# A Nanobody for Archaeal SRP19: Side-Chain Chemistry at a Polar, Basic Site

The target is the signal recognition particle 19 kDa protein (SRP19) from Methanobrevibacter, perhaps only one domain of it. SRP19 is an RNA-binding protein of the particle that helps deliver new proteins to membranes. The binder is a nanobody, a single antibody domain that reaches its target mainly through three loops, CDR1 to CDR3.

The site poses a chemical problem. It lies largely on helices and is rich in charge and polarity: Arg43, Lys45, Lys87 and Lys91 are basic, Asp73 and Glu77 are acidic, and Asn81, Asn84, Thr85 and Gln88 are polar. Greasy surface is scarce, with Leu44 and Ile80 the main patches. A binder must pair the charges, satisfy the polar groups and still bury something hydrophobic.

Every pose and every verdict below is a structure model's opinion of the interface, not a laboratory measurement. Numbering runs sequentially along each chain, so it differs from standard antibody schemes.

Target sequence: MKDVMIWPIYLDAEKSLNEGRKISKEYAILEPRIKEIVKATQRLKYKYYAEEDKAYPGEWYNKSGRIIITSDDSKKEILINLSNTIKQMRKNKKNNRHNKKDKKARKRR

Starting nanobody, the first parent: QVQLVESGGGLVQAGGSLRLSCAASGFTFRYNWMYWYRQAPGKEREWVAAIFPSRGITEYADSVKGRFTISRDNAKNTVYLQMNSLKPEDTAVYYCYVYVGGDYWGQGTQVTVSA

Here is the predicted structure of the unmutated complex.
Amino acid sequence: MKDVMIWPIYLDAEKSLNEGRKISKEYAILEPRIKEIVKATQRLKYKYYAEEDKAYPGEWYNKSGRIIITSDDSKKEILINLSNTIKQMRKNKKNNRHNKKDKKARKRR
Amino acid sequence: QVQLVESGGGLVQAGGSLRLSCAASGFTFRYNWMYWYRQAPGKEREWVAAIFPSRGITEYADSVKGRFTISRDNAKNTVYLQMNSLKPEDTAVYYCYVYVGGDYWGQGTQVTVSA
Repeated sequence: MKDVMIWPIYLDAEKSLNEGRKISKEYAILEPRIKEIVKATQRLKYKYYAEEDKAYPGEWYNKSGRIIITSDDSKKEILINLSNTIKQMRKNKKNNRHNKKDKKARKRR
Repeated sequence: QVQLVESGGGLVQAGGSLRLSCAASGFTFRYNWMYWYRQAPGKEREWVAAIFPSRGITEYADSVKGRFTISRDNAKNTVYLQMNSLKPEDTAVYYCYVYVGGDYWGQGTQVTVSA
């Protein structure tokens, strides 16, 4: 097993490869956030720790955070696994917001 | 285009077992979460189980944990649901589901558990 350092920019569909993206746009997501990455990491049961106050080199204004994952999986596999899981989690969040609105409306009457 | 086709449903007595299959096509199966849902008459569709392509990651609704096992064969693009110790409350139409830029459902397979 080895430690793999992961920055949110690695998953970012709005960044070029030269800017820091590490997976093809097909697998990338818009505006990846460290808290989403942590939750996806937990759901996939990776051993990890997070450093939420770190900034990616070249984006010193942006304290995006980073995560360190200990795994035998390759960096590319980890990035794709995280990105696809975040996509699923974002879909569930959207559904939960609609359900909350429906429940809230019923409770008001 | 994304297609999901369930099979393996039927009539079974309480305490019995069934194995459902879902043949998937039209998307990159090996990278995507796959899900089983069910819908009993007069009820909302409810989540049953989820499986990730790797790492042995499976998740179950409390009502089926310990009795149902979700599995997948990535070479065959197929997801399975082994249902053991079936109860009348498990009677429902079972649906395979994937989210791949959109919601995709199979047509469902009927499972009926008689007392």

## 1. Phe52 to Tyr

Problem: Phe52 sits in CDR2. What follows when its ring gains a hydroxyl group?

Solution: The substitution is predicted to be very harmful, and the parent stays. In the parent, Phe52 packs against the target's Leu44 and Asn81. With Tyr52 the model finds no placement it trusts, so no new contacts can be read. A likely reason is that the added polar group is poorly suited to a place beside a leucine.

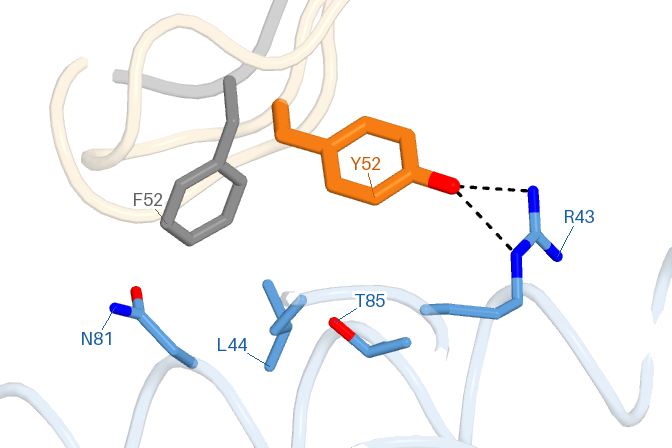
Close-up of Phe52 to Tyr, with the old side chain gray, the new one orange and target residues Arg43, Leu44, Asn81 and Thr85 blue. Each close-up shows one of several predicted models, with close polar atoms joined by dashes; some don't hold up in repeat predictions, and the text doesn't count them.

## 2. Trp33 to His, Ile57 to Glu

Problem: Trp33 in CDR1 becomes a smaller, more polar ring, while Ile57 in CDR2 becomes an acid. Can the interface absorb both?

Solution: The modelled interface deteriorates severely, and the variant is dropped. The parent's Trp33 lies against Arg43, Thr85 and Gln88 and hydrogen-bonds to Thr85; its Ile57 covers Leu44 and Lys45. Neither replacement has a dependable modelled position. Both substitutions give up hydrophobic surface, which may be the cost, but the pair cannot be separated.

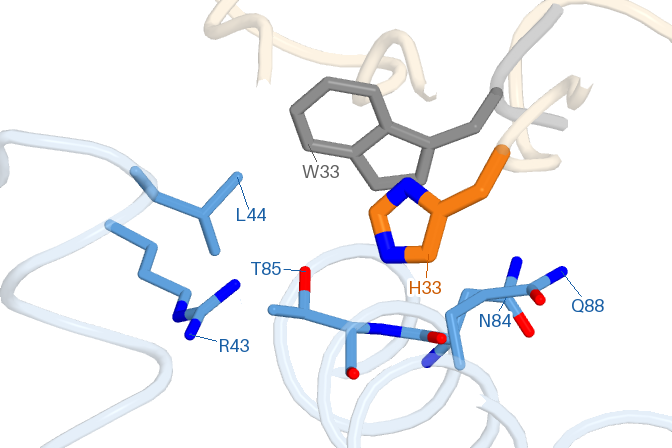
Close-up of Trp33 to His, with target residues Arg43, Leu44, Asn84, Thr85 and Gln88.

## 3. Thr28 to Asp, Ser54 to Gln

Problem: Thr28 in CDR1 gains a negative charge, and Ser54 in CDR2 becomes a longer amide. Do these polar changes matter?

Solution: Predicted affinity increases, and the variant becomes the new parent. Thr28 has no steady contact with the target, whereas Asp28 hydrogen-bonds to Tyr27. Ser54 makes only slight contact with Asn81, whereas Gln54 hydrogen-bonds to it. Longer reach plausibly helps at position 54, though the result belongs to the pair.

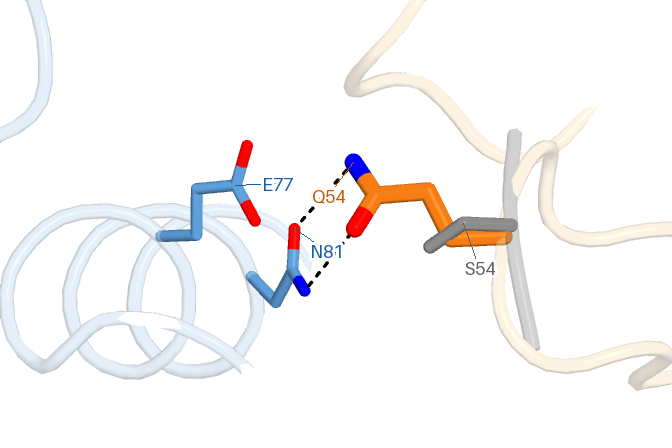
Close-up of Ser54 to Gln, with target residues Glu77 and Asn81.

## 4. Ile57 to Val

Problem: In the new parent, Ile57 of CDR2 loses a single carbon. Can so small a trim be felt?

Solution: The modelled interaction gets much stronger, and Val57 is carried forward. Val57 covers the same target residues as Ile57, Leu44 and Lys45, so the difference shows up around it. Tyr31 gains a hydrogen bond to Glu77, Tyr35 gains one to Arg43, and Trp33 now packs on Leu44. In exchange, Trp33 leaves Gln88 and Tyr99 loses its backbone hydrogen bond to Gln88. Perhaps the smaller side chain gives its neighbours room to settle.

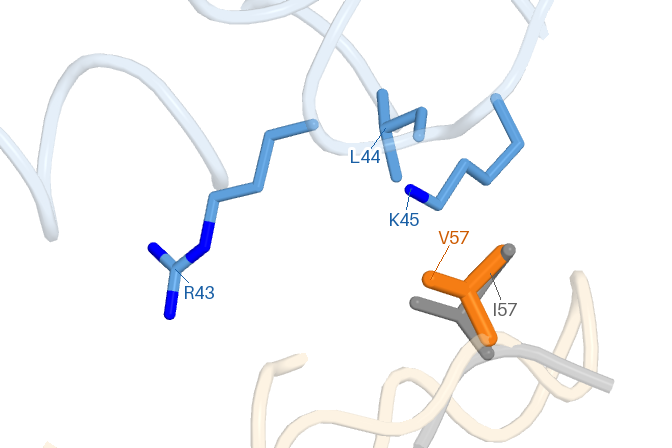
Close-up of Ile57 to Val, with target residues Arg43, Leu44 and Lys45.

## 5. Tyr35 to Trp

Problem: Tyr35 in CDR1 is exchanged for a larger aromatic that lacks the phenol hydroxyl. Is one aromatic as good as another?

Solution: This substitution is predicted to impair binding badly, so Tyr35 remains. The parent's Tyr35 hydrogen-bonds to Arg43 and Gln88 and packs on Gln88. Trp35 keeps both contacts with Gln88 and reaches Asn92, but its bond to Arg43 is gone. Around it, Trp33 moves off Leu44 and back onto Gln88, and Tyr99 no longer packs on Gln88. The bulkier ring probably disturbs a crowded neighbourhood.

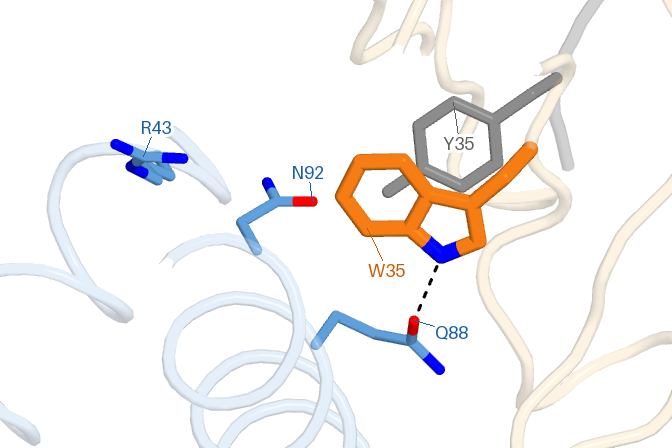
Close-up of Tyr35 to Trp, with target residues Arg43, Gln88 and Asn92.

## 6. Tyr31 to Asp, Arg55 to Asn, Asp103 to Phe

Problem: One residue changes in each loop: Tyr31 in CDR1 becomes acidic, Arg55 in CDR2 loses its charge and length, and Asp103 in CDR3 turns from acid to aromatic. What survives?

Solution: Very little, as the predicted interface is far worse and the parent is kept. The parent's Tyr31 packs on Glu77 and Ile80, with hydrogen bonds to Glu77 and, through its backbone, to Asn84. Arg55 forms a salt bridge with Asp73, packs on Tyr46 and hydrogen-bonds to the backbone of Leu44 and Lys45. Asp103 pairs with Lys91. None of the three new residues can be placed reliably. Asn55 cannot replace arginine's charge, a plausible loss, but blame cannot be divided.

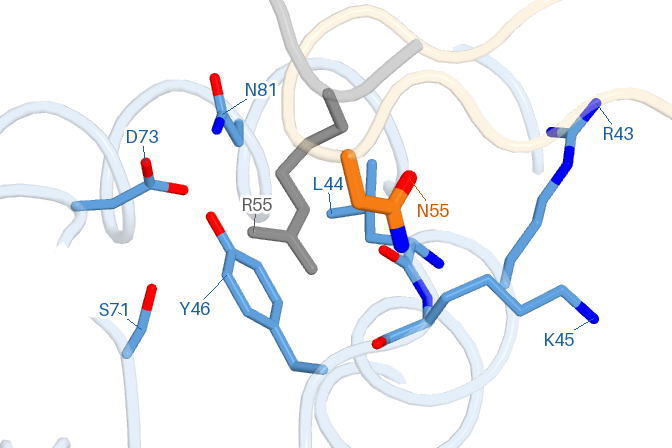
Close-up of Arg55 to Asn, the variant laid onto the earlier design's pose, with target residues Arg43, Leu44, Lys45, Tyr46, Ser71, Asp73 and Asn81.

## 7. Asn32 to Tyr, Val100 to Tyr

Problem: Two tyrosines arrive, one replacing Asn32 in CDR1 and one replacing Val100 in CDR3. Does more aromatic surface pay?

Solution: Not in this combination: predicted affinity decreases, and the parent stands. Asn32 only grazes Asn84, while Tyr32 packs on it. Val100 has no steady contact, and Tyr100 merely brushes Glu26. Meanwhile, three hydrogen bonds disappear: Asp28 to Tyr27, Tyr31 to Glu77 and Tyr35 to Gln88. Those losses may outweigh the gain, but which tyrosine is responsible stays open.

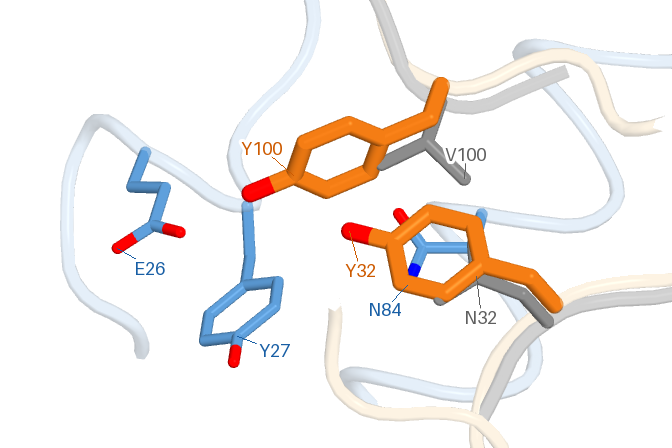
Close-up of Asn32 to Tyr and Val100 to Tyr, with target residues Glu26, Tyr27 and Asn84.

## 8. Val57 to Ile, Tyr99 to His

Problem: Position 57 regains its isoleucine, and Tyr99 in CDR3 shrinks to histidine. How does the pair fare?

Solution: The modelled interface deteriorates, and both parent residues stay. Ile57 touches Leu44 and Lys45, just as Val57 does. His99 packs on Lys91 alone, where Tyr99 also covers Gln88. Trp33 regains Gln88 and Arg55 packs on Leu44, but Gln54 loses a hydrogen bond to Asp73 and Arg55 loses the one to Lys45's backbone. The smaller ring at 99 offers less surface, a possible reason that the pairing leaves unproven.

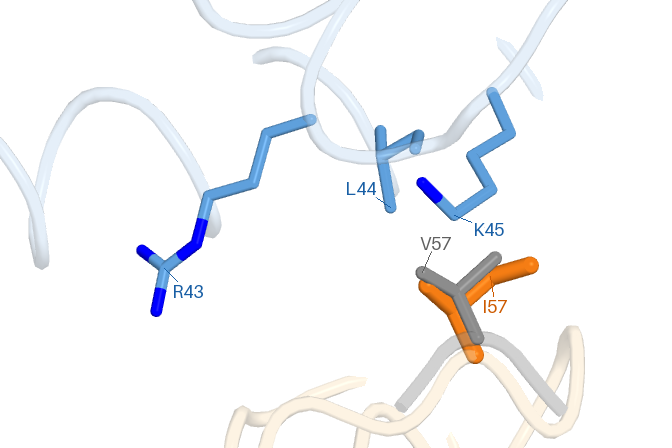
Close-up of Val57 to Ile, with target residues Arg43, Leu44 and Lys45.

## 9. Phe52 to Leu

Problem: Phe52 in CDR2 now becomes leucine, still greasy but no longer aromatic. Is hydrophobicity enough?

Solution: Apparently not, since the substitution is predicted to be very harmful and Phe52 is retained. Phenylalanine packs on Leu44 and Asn81; leucine yields no confident arrangement to compare. The flat ring's larger surface is probably what is missed.

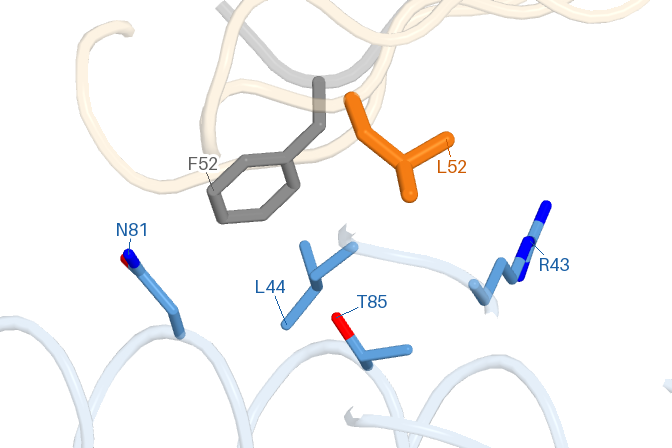
Close-up of Phe52 to Leu, the variant laid onto the earlier design's pose, with target residues Arg43, Leu44, Asn81 and Thr85.

## 10. Asp28 to Phe, Arg30 to Asn, Trp33 to Gln

Problem: Three CDR1 residues change together: Asp28 becomes aromatic, Arg30 loses its charge, and Trp33 becomes a polar amide. Can the loop still hold?

Solution: The model predicts much weaker binding, and the variant is discarded. In the parent, Asp28 hydrogen-bonds to Tyr27, Arg30 has no lasting contact, and Trp33 packs on Arg43, Leu44 and Thr85 while hydrogen-bonding to Thr85. No trustworthy pose shows what replaces them. Losing tryptophan's broad surface is a reasonable suspect, though not an isolated one.

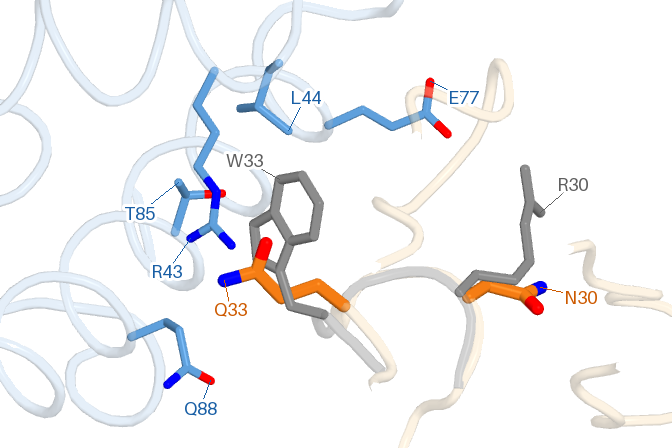
Close-up of Trp33 to Gln and Arg30 to Asn, the variant laid onto the earlier design's pose, with target residues Arg43, Leu44, Glu77, Thr85 and Gln88.

## 11. Arg30 to Lys

Problem: Arg30 in CDR1 is swapped for the other long basic residue. Does the choice of positive charge matter?

Solution: The substitution is predicted to be harmless, no more, and the parent keeps Arg30. Arginine makes no steady contact here, while Lys30 forms a salt bridge with Glu77. The contacts alone do not explain why this apparent gain brings no advantage.

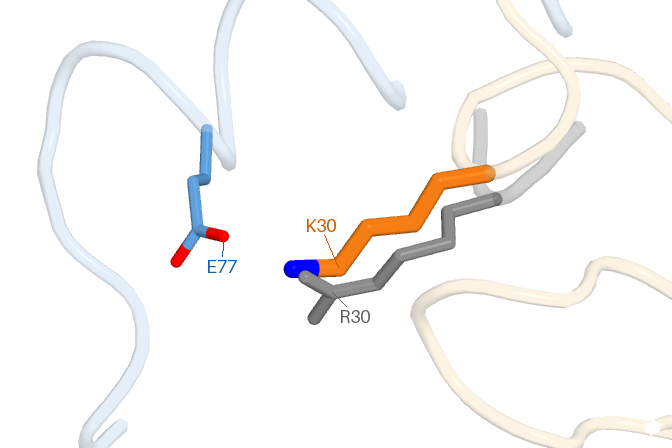
Close-up of Arg30 to Lys, with target residue Glu77.

## 12. Gln54 to Ser, Tyr99 to Arg, Asp103 to Pro

Problem: Gln54 in CDR2 shortens to serine, while in CDR3 Tyr99 becomes basic and Asp103 becomes an uncharged proline. What happens beside the target's lysines?

Solution: Predicted affinity drops sharply, the pose shifts, and the parent is unchanged. Gln54's hydrogen bonds to Asp73 and Asn81 give way to a faint touch on Asn81. Arg99 still packs on Gln88 and Lys91 and adds a backbone hydrogen bond to Gln88, while Pro103 loses the salt bridge to Lys91. Elsewhere, Trp33 gains Gln88 and Asp28 loses Tyr27. Positive charge beside Lys91 may be unfavourable, but three substitutions share the result.

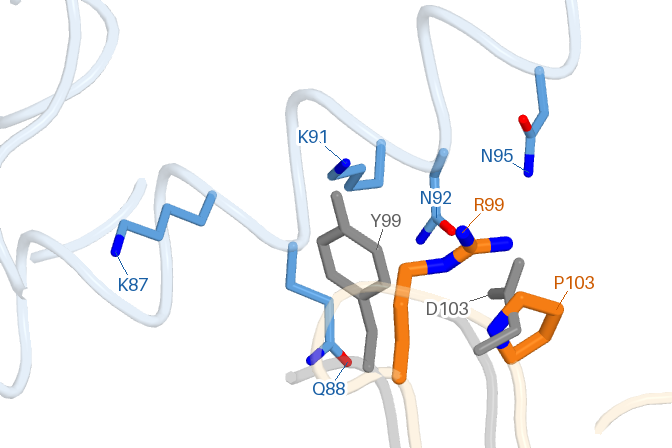
Close-up of Tyr99 to Arg and Asp103 to Pro, with target residues Lys87, Gln88, Lys91, Asn92 and Asn95.

## 13. Arg30 to Ile, Tyr35 to Ile, Phe52 to Leu

Problem: Aliphatic side chains replace Arg30 and Tyr35 in CDR1 and Phe52 in CDR2. Can they do the work of the originals?

Solution: The variant is predicted to bind less well, and the parent holds. Position 30 lacks steady contact before and after. Ile35 barely meets Gln88, losing Tyr35's hydrogen bonds to Arg43 and Gln88. Leu52 still packs on Leu44 and Asn81. Packing also vanishes between Trp33 and Leu44, Glu59 and Arg43, and Tyr99 and Gln88. Isoleucine cannot hydrogen-bond through its side chain, which probably contributes.

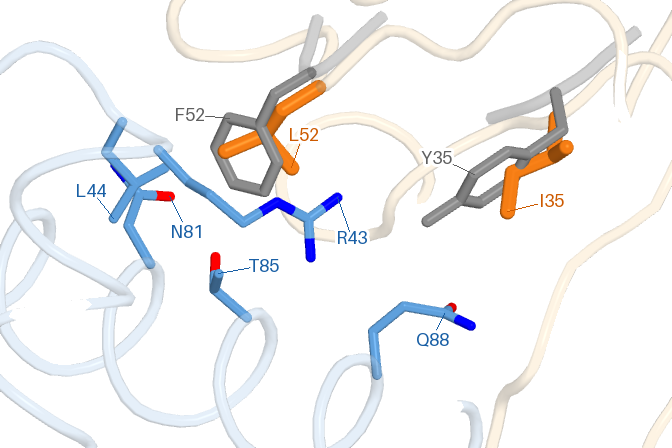
Close-up of Phe52 to Leu and Tyr35 to Ile, with target residues Arg43, Leu44, Asn81, Thr85 and Gln88.

## 14. Phe29 to Gly, Asn32 to Tyr, Val100 to Asn

Problem: In CDR1, Phe29 is cut to glycine and Asn32 becomes tyrosine; in CDR3, Val100 becomes a polar asparagine. What does this trio do?

Solution: The modelled interface improves, and all three substitutions enter the new parent. Tyr32 packs on Asn84, which Asn32 hardly meets, and Tyr99 extends its packing to Lys87. Positions 29 and 100 lack steady contact throughout. There are losses too: the hydrogen bonds from Asp28 to Tyr27 and from Tyr35 to Gln88, and Glu59's packing on Arg43. The added aromatic surface may help, but no single substitution can claim the gain.

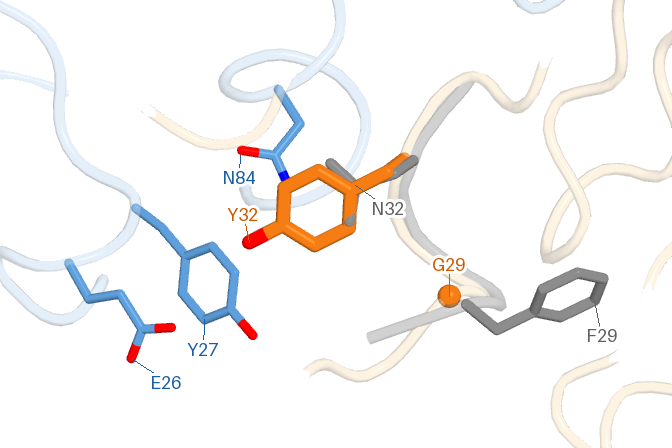
Close-up of Asn32 to Tyr and Phe29 to Gly, with target residues Glu26, Tyr27 and Asn84.

## 15. Gln54 to Ser, Tyr99 to Asp

Problem: Gln54 again becomes serine, and Tyr99 in CDR3 becomes an acid near two lysines. Is charge a fair trade for an aromatic ring?

Solution: The pair is predicted to be harmful, so the parent stays. Asp99 forms a salt bridge with Lys91 and hydrogen-bonds to Gln88, but it packs only on Lys91, whereas Tyr99 packs on Lys87, Gln88 and Lys91. Ser54 gives up Gln54's hydrogen bonds to Asp73 and Asn81. The lost contact surface may outweigh the new charge pair, with the two effects still entangled.

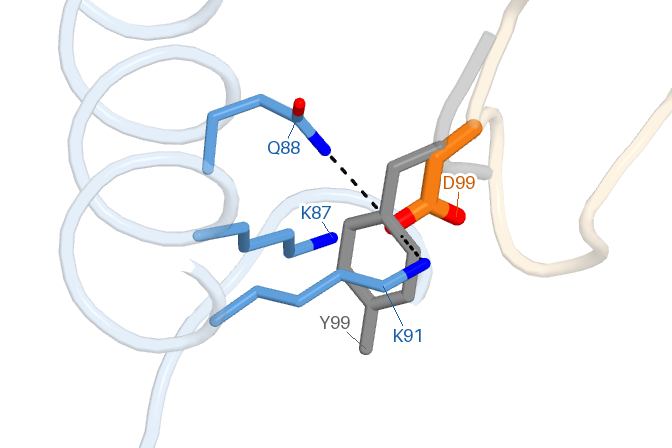
Close-up of Tyr99 to Asp, with target residues Lys87, Gln88 and Lys91.

## 16. Tyr99 to Phe, Asp103 to Glu

Problem: Two conservative CDR3 substitutions: Tyr99 loses its hydroxyl, and Asp103 lengthens by one carbon. Is either detail important?

Solution: Predicted binding is essentially unchanged, and the parent is kept. Phe99 packs on the same Lys87, Gln88 and Lys91. Glu103 preserves the salt bridge with Lys91 and adds packing on it. The preserved ring and charge fit this neutral result, although small opposing effects could hide within it.

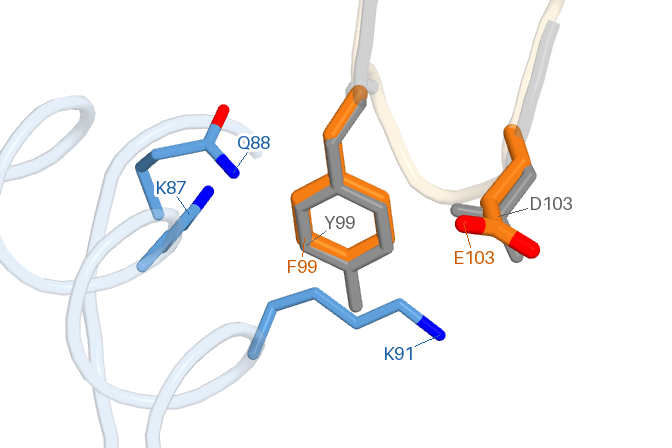
Close-up of Tyr99 to Phe and Asp103 to Glu, with target residues Lys87, Gln88 and Lys91.

## 17. Asp103 to Ser

Problem: Asp103 in CDR3 loses its charge altogether. How much is its salt bridge worth?

Solution: Little, it seems: the modelled interface holds steady, and the parent retains Asp103. The salt bridge with Lys91 shrinks to a glancing contact from Ser103. An ion pair exposed to water often contributes modestly, which may apply here.

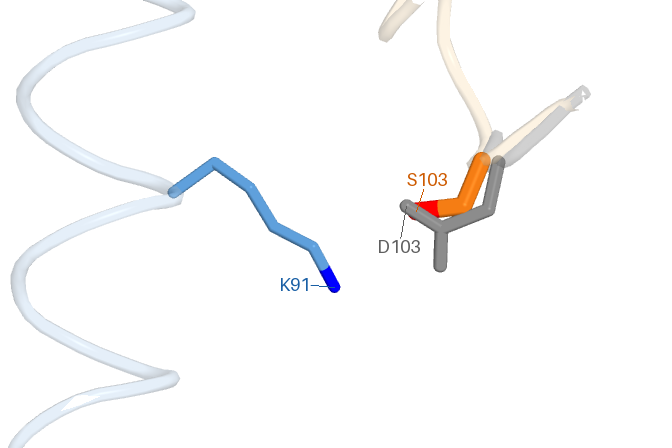
Close-up of Asp103 to Ser, with target residue Lys91.

## The best design and what the site wants

The overall best is the parent established by the Phe29, Asn32 and Val100 variant, which also carries Asp28, Gln54 and Val57. It is predicted to be far better than the starting nanobody.

Final sequence: QVQLVESGGGLVQAGGSLRLSCAASGFDGRYYWMYWYRQAPGKEREWVAAIFPQRGVTEYADSVKGRFTISRDNAKNTVYLQMNSLKPEDTAVYYCYVYNGGDYWGQGTQVTVSA

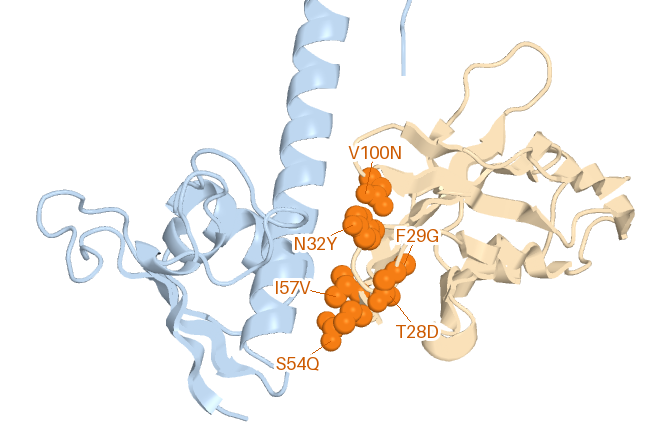
The whole final complex, with the target pale blue, the binder pale orange and the side chains that differ from the start shown as orange spheres.

The predictions favor a hydrophobic and aromatic core with polar contacts around it. Position 52 has the clearest demand: phenylalanine against Leu44 and Asn81, since tyrosine and leucine each fail badly alone. Position 57 favors compact valine over isoleucine beside Leu44 and Lys45. Position 35 favors tyrosine, which can both pack and hydrogen-bond; tryptophan alone is very harmful.

Other lessons are less certain because substitutions came together. Trp33 appears worth keeping for its broad packing and its bond to Thr85. At 99, an aromatic ring over Lys87, Gln88 and Lys91 looks preferable to histidine, arginine or aspartate, and the hydroxyl seems dispensable. Gln54, reaching Asp73 and Asn81, appears better than serine. Tyr32 has mixed results that depend on its companions.

Arg55, paired with Asp73, and Tyr31, near Glu77 and Ile80, merit caution, having changed only within a failed trio. Glu59 pairs with Arg43 but is never varied. Extra salt bridges are no shortcut: one gained at position 30 and one lost at 103 leave the prediction about level. What to avoid, then, is trading well-packed surface for charge, or crowding the tight ground around positions 35 and 57.